Student: The target is a Bacillus thioesterase: MQKLSILNKRVEHLDTDASGVVHFSRYPSLMETAVLENLDNLKIGMHALESEQLDLVVSEMKIKYLSSAYFLDYLLIDIQINHIGTASFKITGEIYRQEQNGEKTLLSSAEMTYVIVNKCSGAVSRMPSYMKNTLKECYV

The starting minibinder is: SEPVVDDAQIAEIEDADQRAPPPGATVEVTIRRLPRNRARIEVITTDPDGRQQRQVMRVRLRPGARLSFAHN

Backbone model:
């Protein structure tokens, strides 16, 4: 379990406005789903951190909205570990639409910075060694 | 003096520019946590001609806000 999995999503009516256009705010939500599911599969996710009185918070998020997605589009959410610090890590994410001809169109890109905090105090805390080691194994 | 927001209100800010830019325009949103449970939100819109508009706002986050959630 050393590679990050791509999240596949078929756009649902709930994701869209009345015209069938996906809300921009769904893009960061889908990217975070992809991140948190990958971390959980690697046993370094919210469940593992909670057992150590730790939590994850987003300290910075940069999102580019390049093109719209529509009801029934097939989306691919691809994330990568970009940087690993003492108490933080960065994720780069892209959302593509899968086209009928097999090509994919980039709809959005983002960089998200996660910070490890003590759950009770909210203070920044060192990343557990097992988490840091696992994240390093996910580098390409 | 800074407005107090939760994650749903952050989503509304992210969605607000969806109607303003013309077709072919791009939007870039940056949200960065600041000390004392605040955040800086910057929105840069680029129209198809390459002209940019930049908006910056500062908000106080409601306790428990995560800036982004994995949910529908």
């Amino acid at each position: 379990m050393q590679k990050l999995s791509i999240l596949n999503k078929r756009v649902e009516h709930l994701d869209t406005d009345a015209s069938g256009v996906v809300h921009f705010s769904r893009y960061p939500s889908l990217m975070e789903t992809a991140v948190l599911e990958n971390l959980d599969n690697l046993k370094i996710g919210m469940h593992a951190l909670e057992s150590e009185q730790l939590d994850l918070v987003v300290s910075e998020m940069k999102i580019k909205y390049l093109s719209s997605a529509y009801f029934l589009d097939y989306l691919l959410i691809d994330i990568q570990i970009n940087h690993i610090g003492t108490a933080s890590f960065k994720i780069t994410g892209e959302i593509y639409r899968q086209e009928q001809n097999g090509e994919k169109t980039l709809l959005s890109s983002a960089e998200m910075t996660y910070v490890i905090v003590n759950k009770c105090s909210g203070a920044v805390s060192r990343m557990p060694s097992y988490m840091k080691n696992t994240l390093k194994e996910c580098y390409v | 003096s800074e407005p107090v927001v939760d994650d749903a209100q952050i989503a509304e800010i992210e969605d607000a520019d969806q109607r303003a830019p013309p077709p072919g325009a791009t939007v870039e949103v940056t949200i960065r946590r600041l000390p004392r449970n605040r955040a800086r939100i910057e929105v840069i819109t680029t129209d198809p001609d390459g002209r940019q508009q930049r908006q910056v706002m500062r908000v106080r986050l409601r306790p428990g806000a995560r800036l982004s959630f994995a949910h529908n």

Every structure and binding effect discussed here is computed rather than measured.

In P21R, the binder's loop residue Pro21 starts with no steady target contact. How is the variant predicted to bind compared with the starting design?

Tutor: More tightly, so P21R is carried forward. Arg21 rests against target Phe24, and binder Glu14 trades its contact with target Ser25 for a hydrogen bond to target Tyr65. The long arginine probably helps by reaching an aromatic ring that proline cannot.

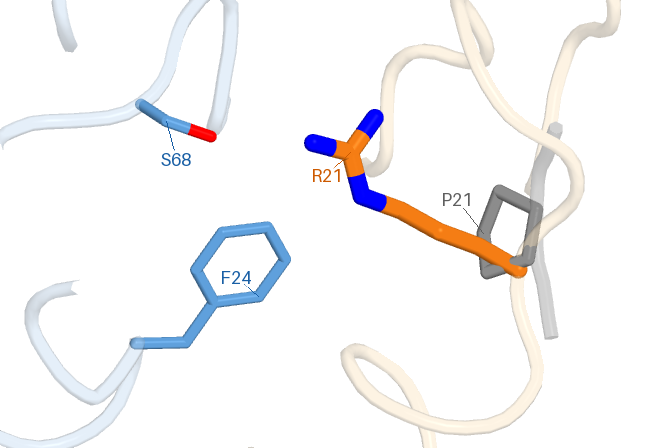
P21R is shown near target Phe24 and Ser68, with the old side chain gray, the new one orange and target residues blue. Only one of the repeated predictions is pictured each time, with dashes for its possible hydrogen bonds; some don't hold up in repeat predictions, and the text doesn't count them.

Student: Binder Gln52, in strand 3, has no lasting contact with the target. How does predicted binding shift, if at all, with Q52E?

Tutor: It hardly shifts, and Gln52 stays. Glutamate makes no steady contact either, so the added charge is probably too remote to matter.

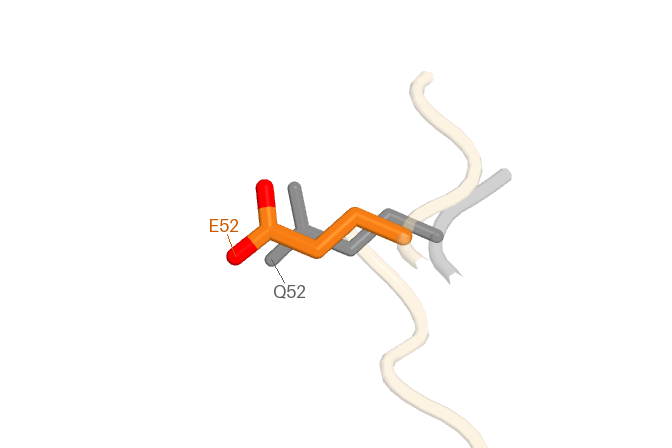
Q52E is shown with no target residue close enough to draw.

Student: In the binder, Glu28 of strand 1 lies against target Lys62 and Lys64, while loop residue Asn72 has no steady partner. Which way does modelled affinity move with E28S+N72D?

Tutor: It stays about level, and neither substitution is kept. Ser28 only grazes target Ile63 and Lys64, and Asp72 finds no partner. Glutamate beside those lysines seems dispensable, at least in this pairing.

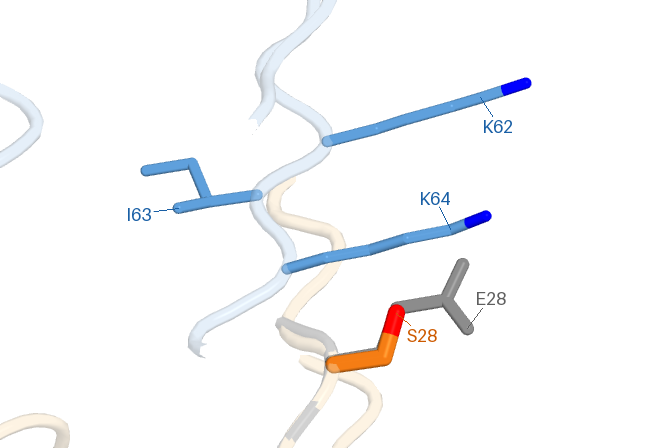
E28S is shown with target Lys62, Ile63 and Lys64.

Student: Binder Gln18, in helix 1, hydrogen-bonds to the backbone of target Val22 and Phe24 and touches His23 and Phe24. Q18D would impair recognition: true?

Tutor: True, recognition is predicted to suffer. Asp18 still touches target Phe24 but loses the hydrogen bonds, and binder Glu28 leaves target Lys62. Aspartate is shorter and its side chain cannot donate a hydrogen bond, which may make it a poor match for this stretch of backbone.

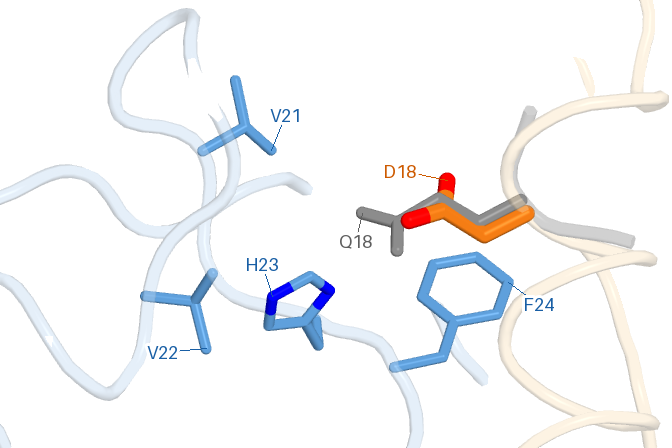
Q18D is shown with target Val21, Val22, His23 and Phe24.

Student: On the same helix, Asp15 touches target His23 and hydrogen-bonds to the backbone of Phe24 and Ser25 and to the Ser25 side chain. How would you categorise D15Q?

Tutor: Strongly affinity-reducing, in the prediction. Gln15 touches and hydrogen-bonds to target His23, but the original bonds vanish, and binder Arg21 leaves target Phe24. A compact carboxylate probably suits this spot because backbone NH groups at the start of a helix need acceptors.

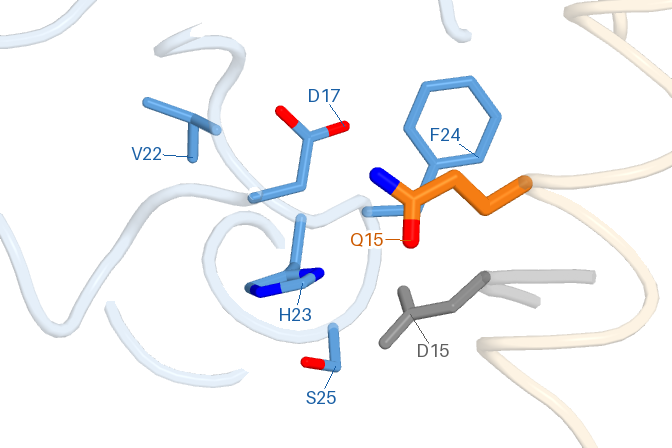
D15Q is shown with the target's Asp17, Val22, His23, Phe24 and Ser25.

Student: Binder Ala11, also in helix 1, just brushes target Ser25. How does A11D bind compared with the best design so far?

Tutor: It is predicted to bind more weakly. Asp11 makes no steady contact, and the binder shifts. Its Arg66 gains contact with target Val57, but its Glu14 loses the bond to target Tyr65, and its Asp15 loses target His23 and the Phe24 backbone. Another acid near Glu14 and Asp15 may unsettle the helix's placement.

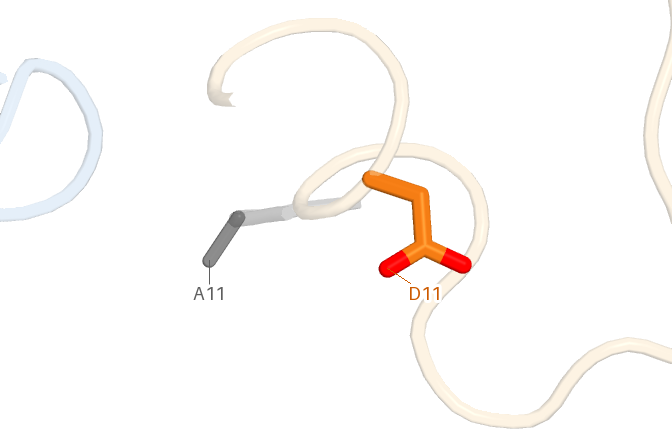
A11D is shown with the old binder laid onto the new pose and no target residue near enough to draw.

Student: In binder strand 1, Glu28 touches target Lys62 and Lys64, while Val29 pairs its backbone with target Ile63 and touches Tyr65. How does binding shift with E28R+V29I?

Tutor: Predicted binding shifts sharply downward. The binder cannot be placed reliably, so there are no new contacts to describe. Arginine might repel the lysines, or isoleucine might crowd the paired strands, but neither substitution can be singled out.

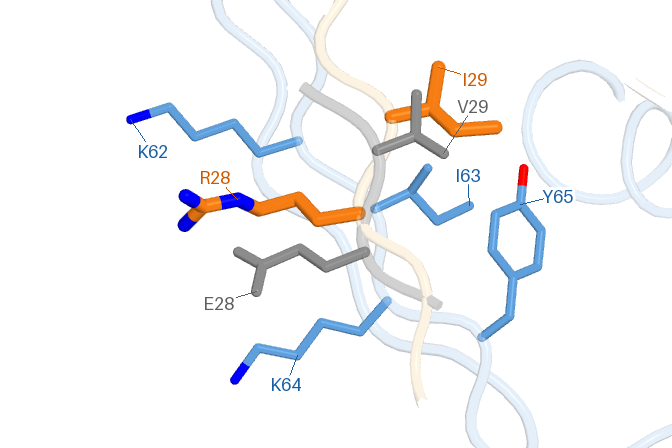
E28R+V29I is shown with target Lys62, Ile63, Lys64 and Tyr65.

Student: Which way does affinity move with V29K, replacing that same valine beside target Ile63 and Tyr65?

Tutor: Computed affinity stays roughly put, and valine is retained. Lys29 loses the Tyr65 contact but keeps the backbone bond to Ile63, suggesting that strand pairing matters more here than that side-chain contact.

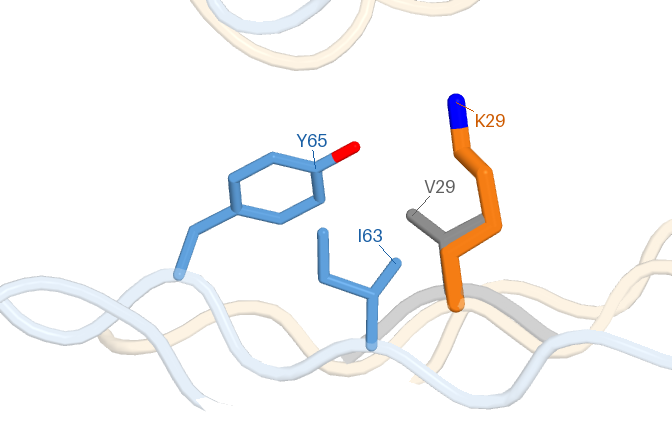
V29K is shown with target Ile63 and Tyr65.

Student: Return to binder Gln18, with its bonds to the backbone of target Val22 and Phe24. Is it true that Q18M would impair recognition?

Tutor: True, according to the prediction. Met18 lies against target Phe24 and Tyr65 but makes neither bond. Binder Asp15 also loses target His23, and binder Val27 loses target Phe24. Hydrophobic contact apparently does not repay these losses.

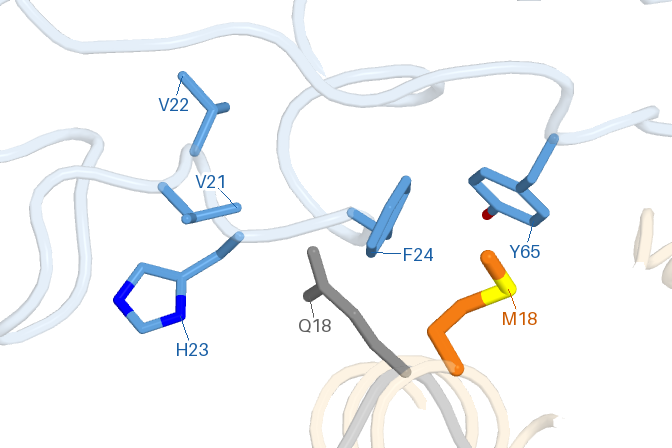
Q18M is shown with target Val21, Val22, His23, Phe24 and Tyr65.

Student: Binder Thr26, in strand 1, only skims target Tyr65 and Leu66. Is T26D affinity-enhancing, affinity-reducing or affinity-neutral?

Tutor: Affinity-neutral as modelled, and it is not kept. Asp26 skims the same residues, while binder Thr30 gains contact with target Lys62. Probably neither short polar side chain gets much from the neighbouring leucine.

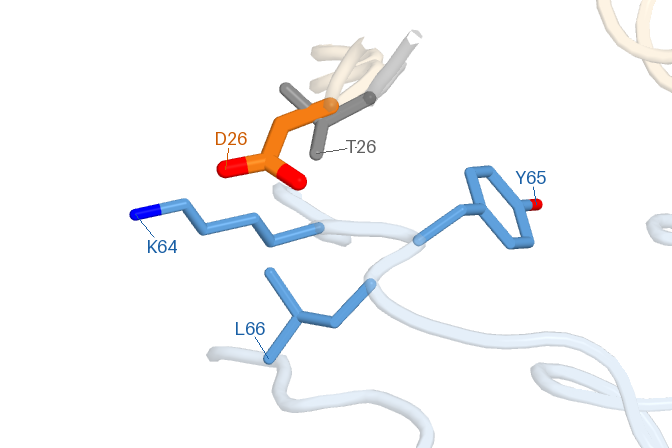
T26D is shown with target Lys64, Tyr65 and Leu66.

Student: The binder's Asp17, in helix 1, has no steady target contact. How does D17V compare with the best design so far?

Tutor: It is predicted to bind more tightly, so D17V joins P21R. The contacts do not explain this: Val17 has no steady partner, and hydrogen bonds are lost from binder Glu14 to target Tyr65 and from binder Asp15 to the target's Phe24 backbone. Removing a charge from an acidic helix might help.

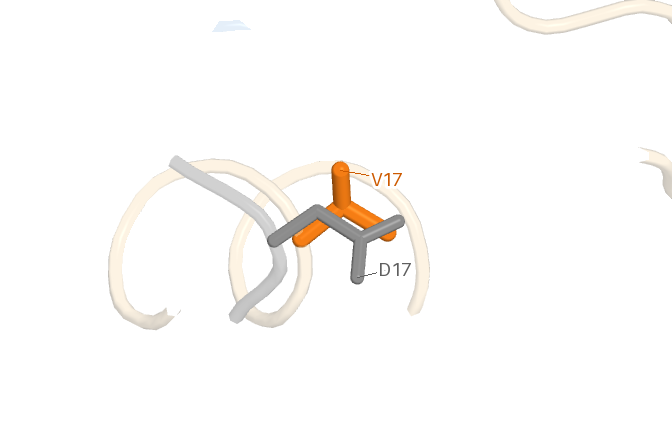
D17V is shown with no target residue within drawing distance.

Student: Binder Arg32, in strand 1, rests against target Glu60. Does binding shift with R32Q?

Tutor: It shifts far downward in the prediction, although Gln32 touches Glu60 and hydrogen-bonds to it. Binder Glu14, Val17 and Phe69 gain contacts with target Phe24, Tyr65 and Ser25, respectively, but binder Asp15 loses target His23 and its bonds to Ser25. The cost may come from lost charge attraction, the disturbance at Asp15, or both.

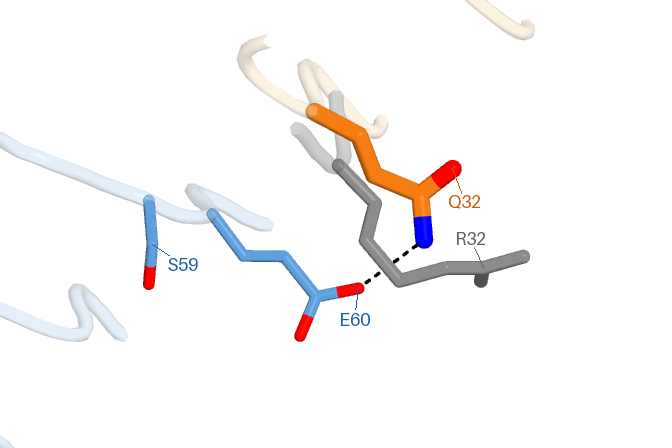
R32Q is shown with target Ser59 and Glu60.

Student: In the best design so far, binder Asp15 touches target His23 and bonds to the backbone and side chain of Ser25. Where does affinity move with D15L?

Tutor: Predicted affinity moves steeply downward. Leu15 keeps the His23 contact, but its side chain cannot hydrogen-bond, and a restored bond from binder Glu14 to target Tyr65 does not compensate. As with glutamine, losing the hold on Ser25 is the likely cause.

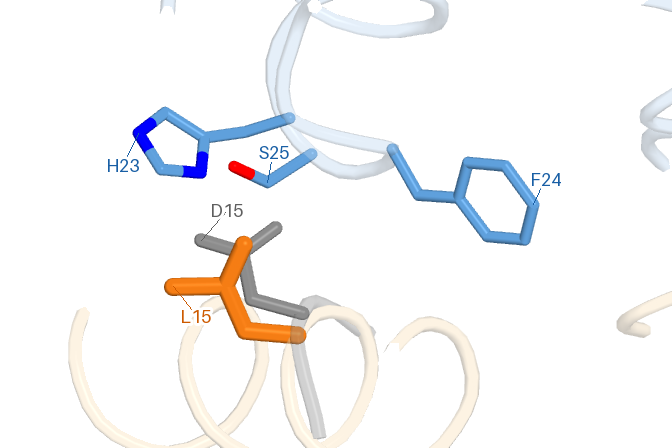
D15L is shown with target His23, Phe24 and Ser25.

Student: Binder Glu14, in helix 1, now only grazes target Phe24, Ser25, Pro28 and Tyr65, while binder Thr26 sits against target Leu66. E14L+T26I would impair recognition: true?

Tutor: Not true; recognition is predicted to improve, and both are carried forward. Leu14 settles against target Phe24 and Ser25, and Ile26 against target Lys64 and Leu66. Binder Asp15 regains its bond to the Phe24 backbone, and binder Val17 replaces Arg21 against that residue. Binder Arg66 gains target Val57, while binder Glu28 and Val29 lose target Lys64 and Tyr65, respectively. Better hydrophobic coverage is a plausible reason, though the credit cannot be divided between the substitutions.

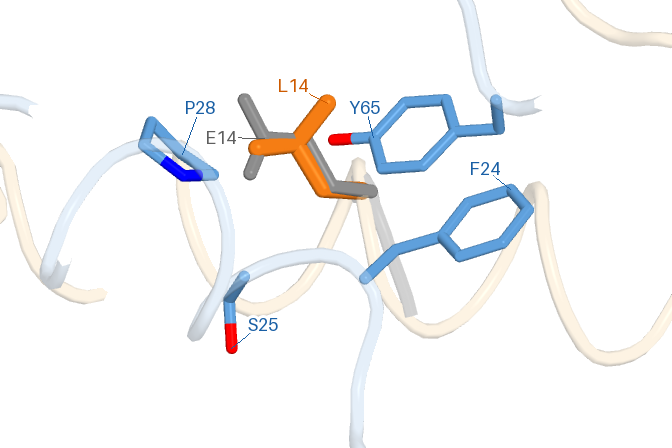
E14L is shown with target Phe24, Ser25, Pro28 and Tyr65.

Student: With binder Ile26 now against target Lys64 and Leu66, how would you categorise I26M?

Tutor: Affinity-neutral by prediction, so isoleucine stays. Met26 keeps only Leu66, while binder Glu28 picks up Lys64, which may even things out.

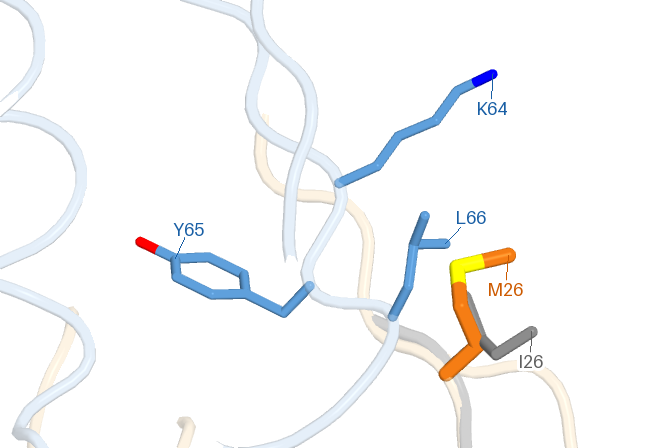
I26M is shown with target Lys64, Tyr65 and Leu66.

Student: Binder Gln18 still bonds to the backbone of target Val22 and Phe24 and touches His23 and Phe24. How does Q18S bind compared with the best design so far?

Tutor: About equally well, as computed, and glutamine stays. Ser18 only touches Phe24, but binder Arg21 now bonds to the backbone of target Tyr65 and Leu66, and binder Val29 regains Tyr65. Binder Glu28 and Arg66 lose target Lys62 and Val57, and binder Ala70 loses its backbone bond to target Glu32. The new arginine bonds may offset the losses. Aspartate and methionine appear in an earlier background, so the comparison with them is indirect.

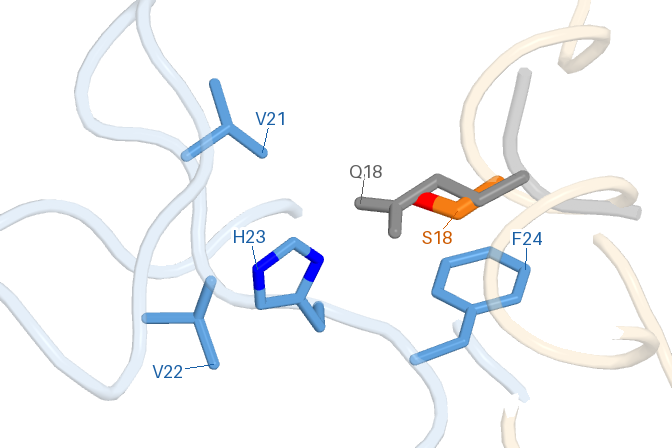
Q18S is shown with target Val21, Val22, His23 and Phe24.

Student: Binder Arg66, in a loop, forms a salt bridge with target Asp55, touches Val57 and pairs its backbone with Val58. How does binding shift, if at all, with R66A?

Tutor: No real shift is predicted, and arginine stays. Ala66 keeps only the backbone bond. The salt bridge may add little, as is common for charge pairs exposed to water.

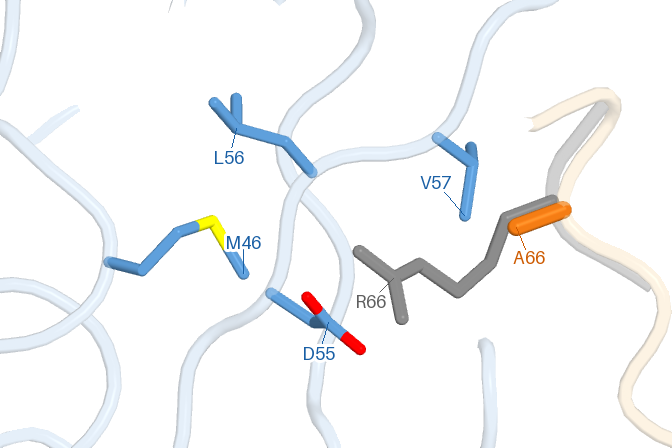
R66A is shown with target Met46, Asp55, Leu56 and Val57.

Student: Which design is best overall?

Tutor: The one carrying E14L+D17V+P21R+T26I, which has a confidently modelled interface and is predicted to bind far better than the start. Its sequence is: SEPVVDDAQIAEILDAVQRARPPGAIVEVTIRRLPRNRARIEVITTDPDGRQQRQVMRVRLRPGARLSFAHN

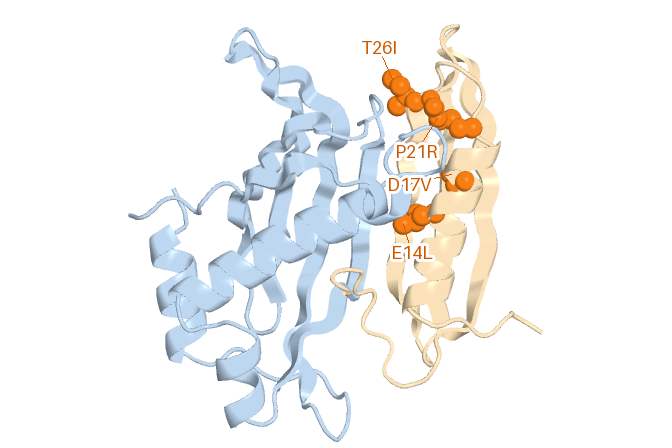
The final complex is shown with the target pale blue, the binder pale orange and the side chains that differ from the start as orange spheres.

Student: What does this target want from a binder?

Tutor: The predictions favor a binder strand whose residues 27, 29, 31 and 33 pair through their backbones with target Tyr65, Ile63, Met61 and Ser59. Alongside it, the binder loop from 66 to 70 holds target Val58, Ser29 and Glu32, with its Phe69 against target Pro28 and Met61.

Among binder side chains, they most clearly favor aspartate at 15, bonding to target Phe24 and Ser25, and positively charged arginine at 32, beside target Glu60. They also favor hydrophobic Leu14 and Ile26 as a pair, plus Val17 and Arg21, although Arg21 has no steady contact in the final design. Glutamine suits position 18, with serine tolerated. Lysine at 29, methionine at 26, glutamate at 52 and alanine at 66 change little.

The predictions argue against glutamine or leucine at 15, glutamine at 32, aspartate at 11, aspartate or methionine at 18, and the combination E28R+V29I.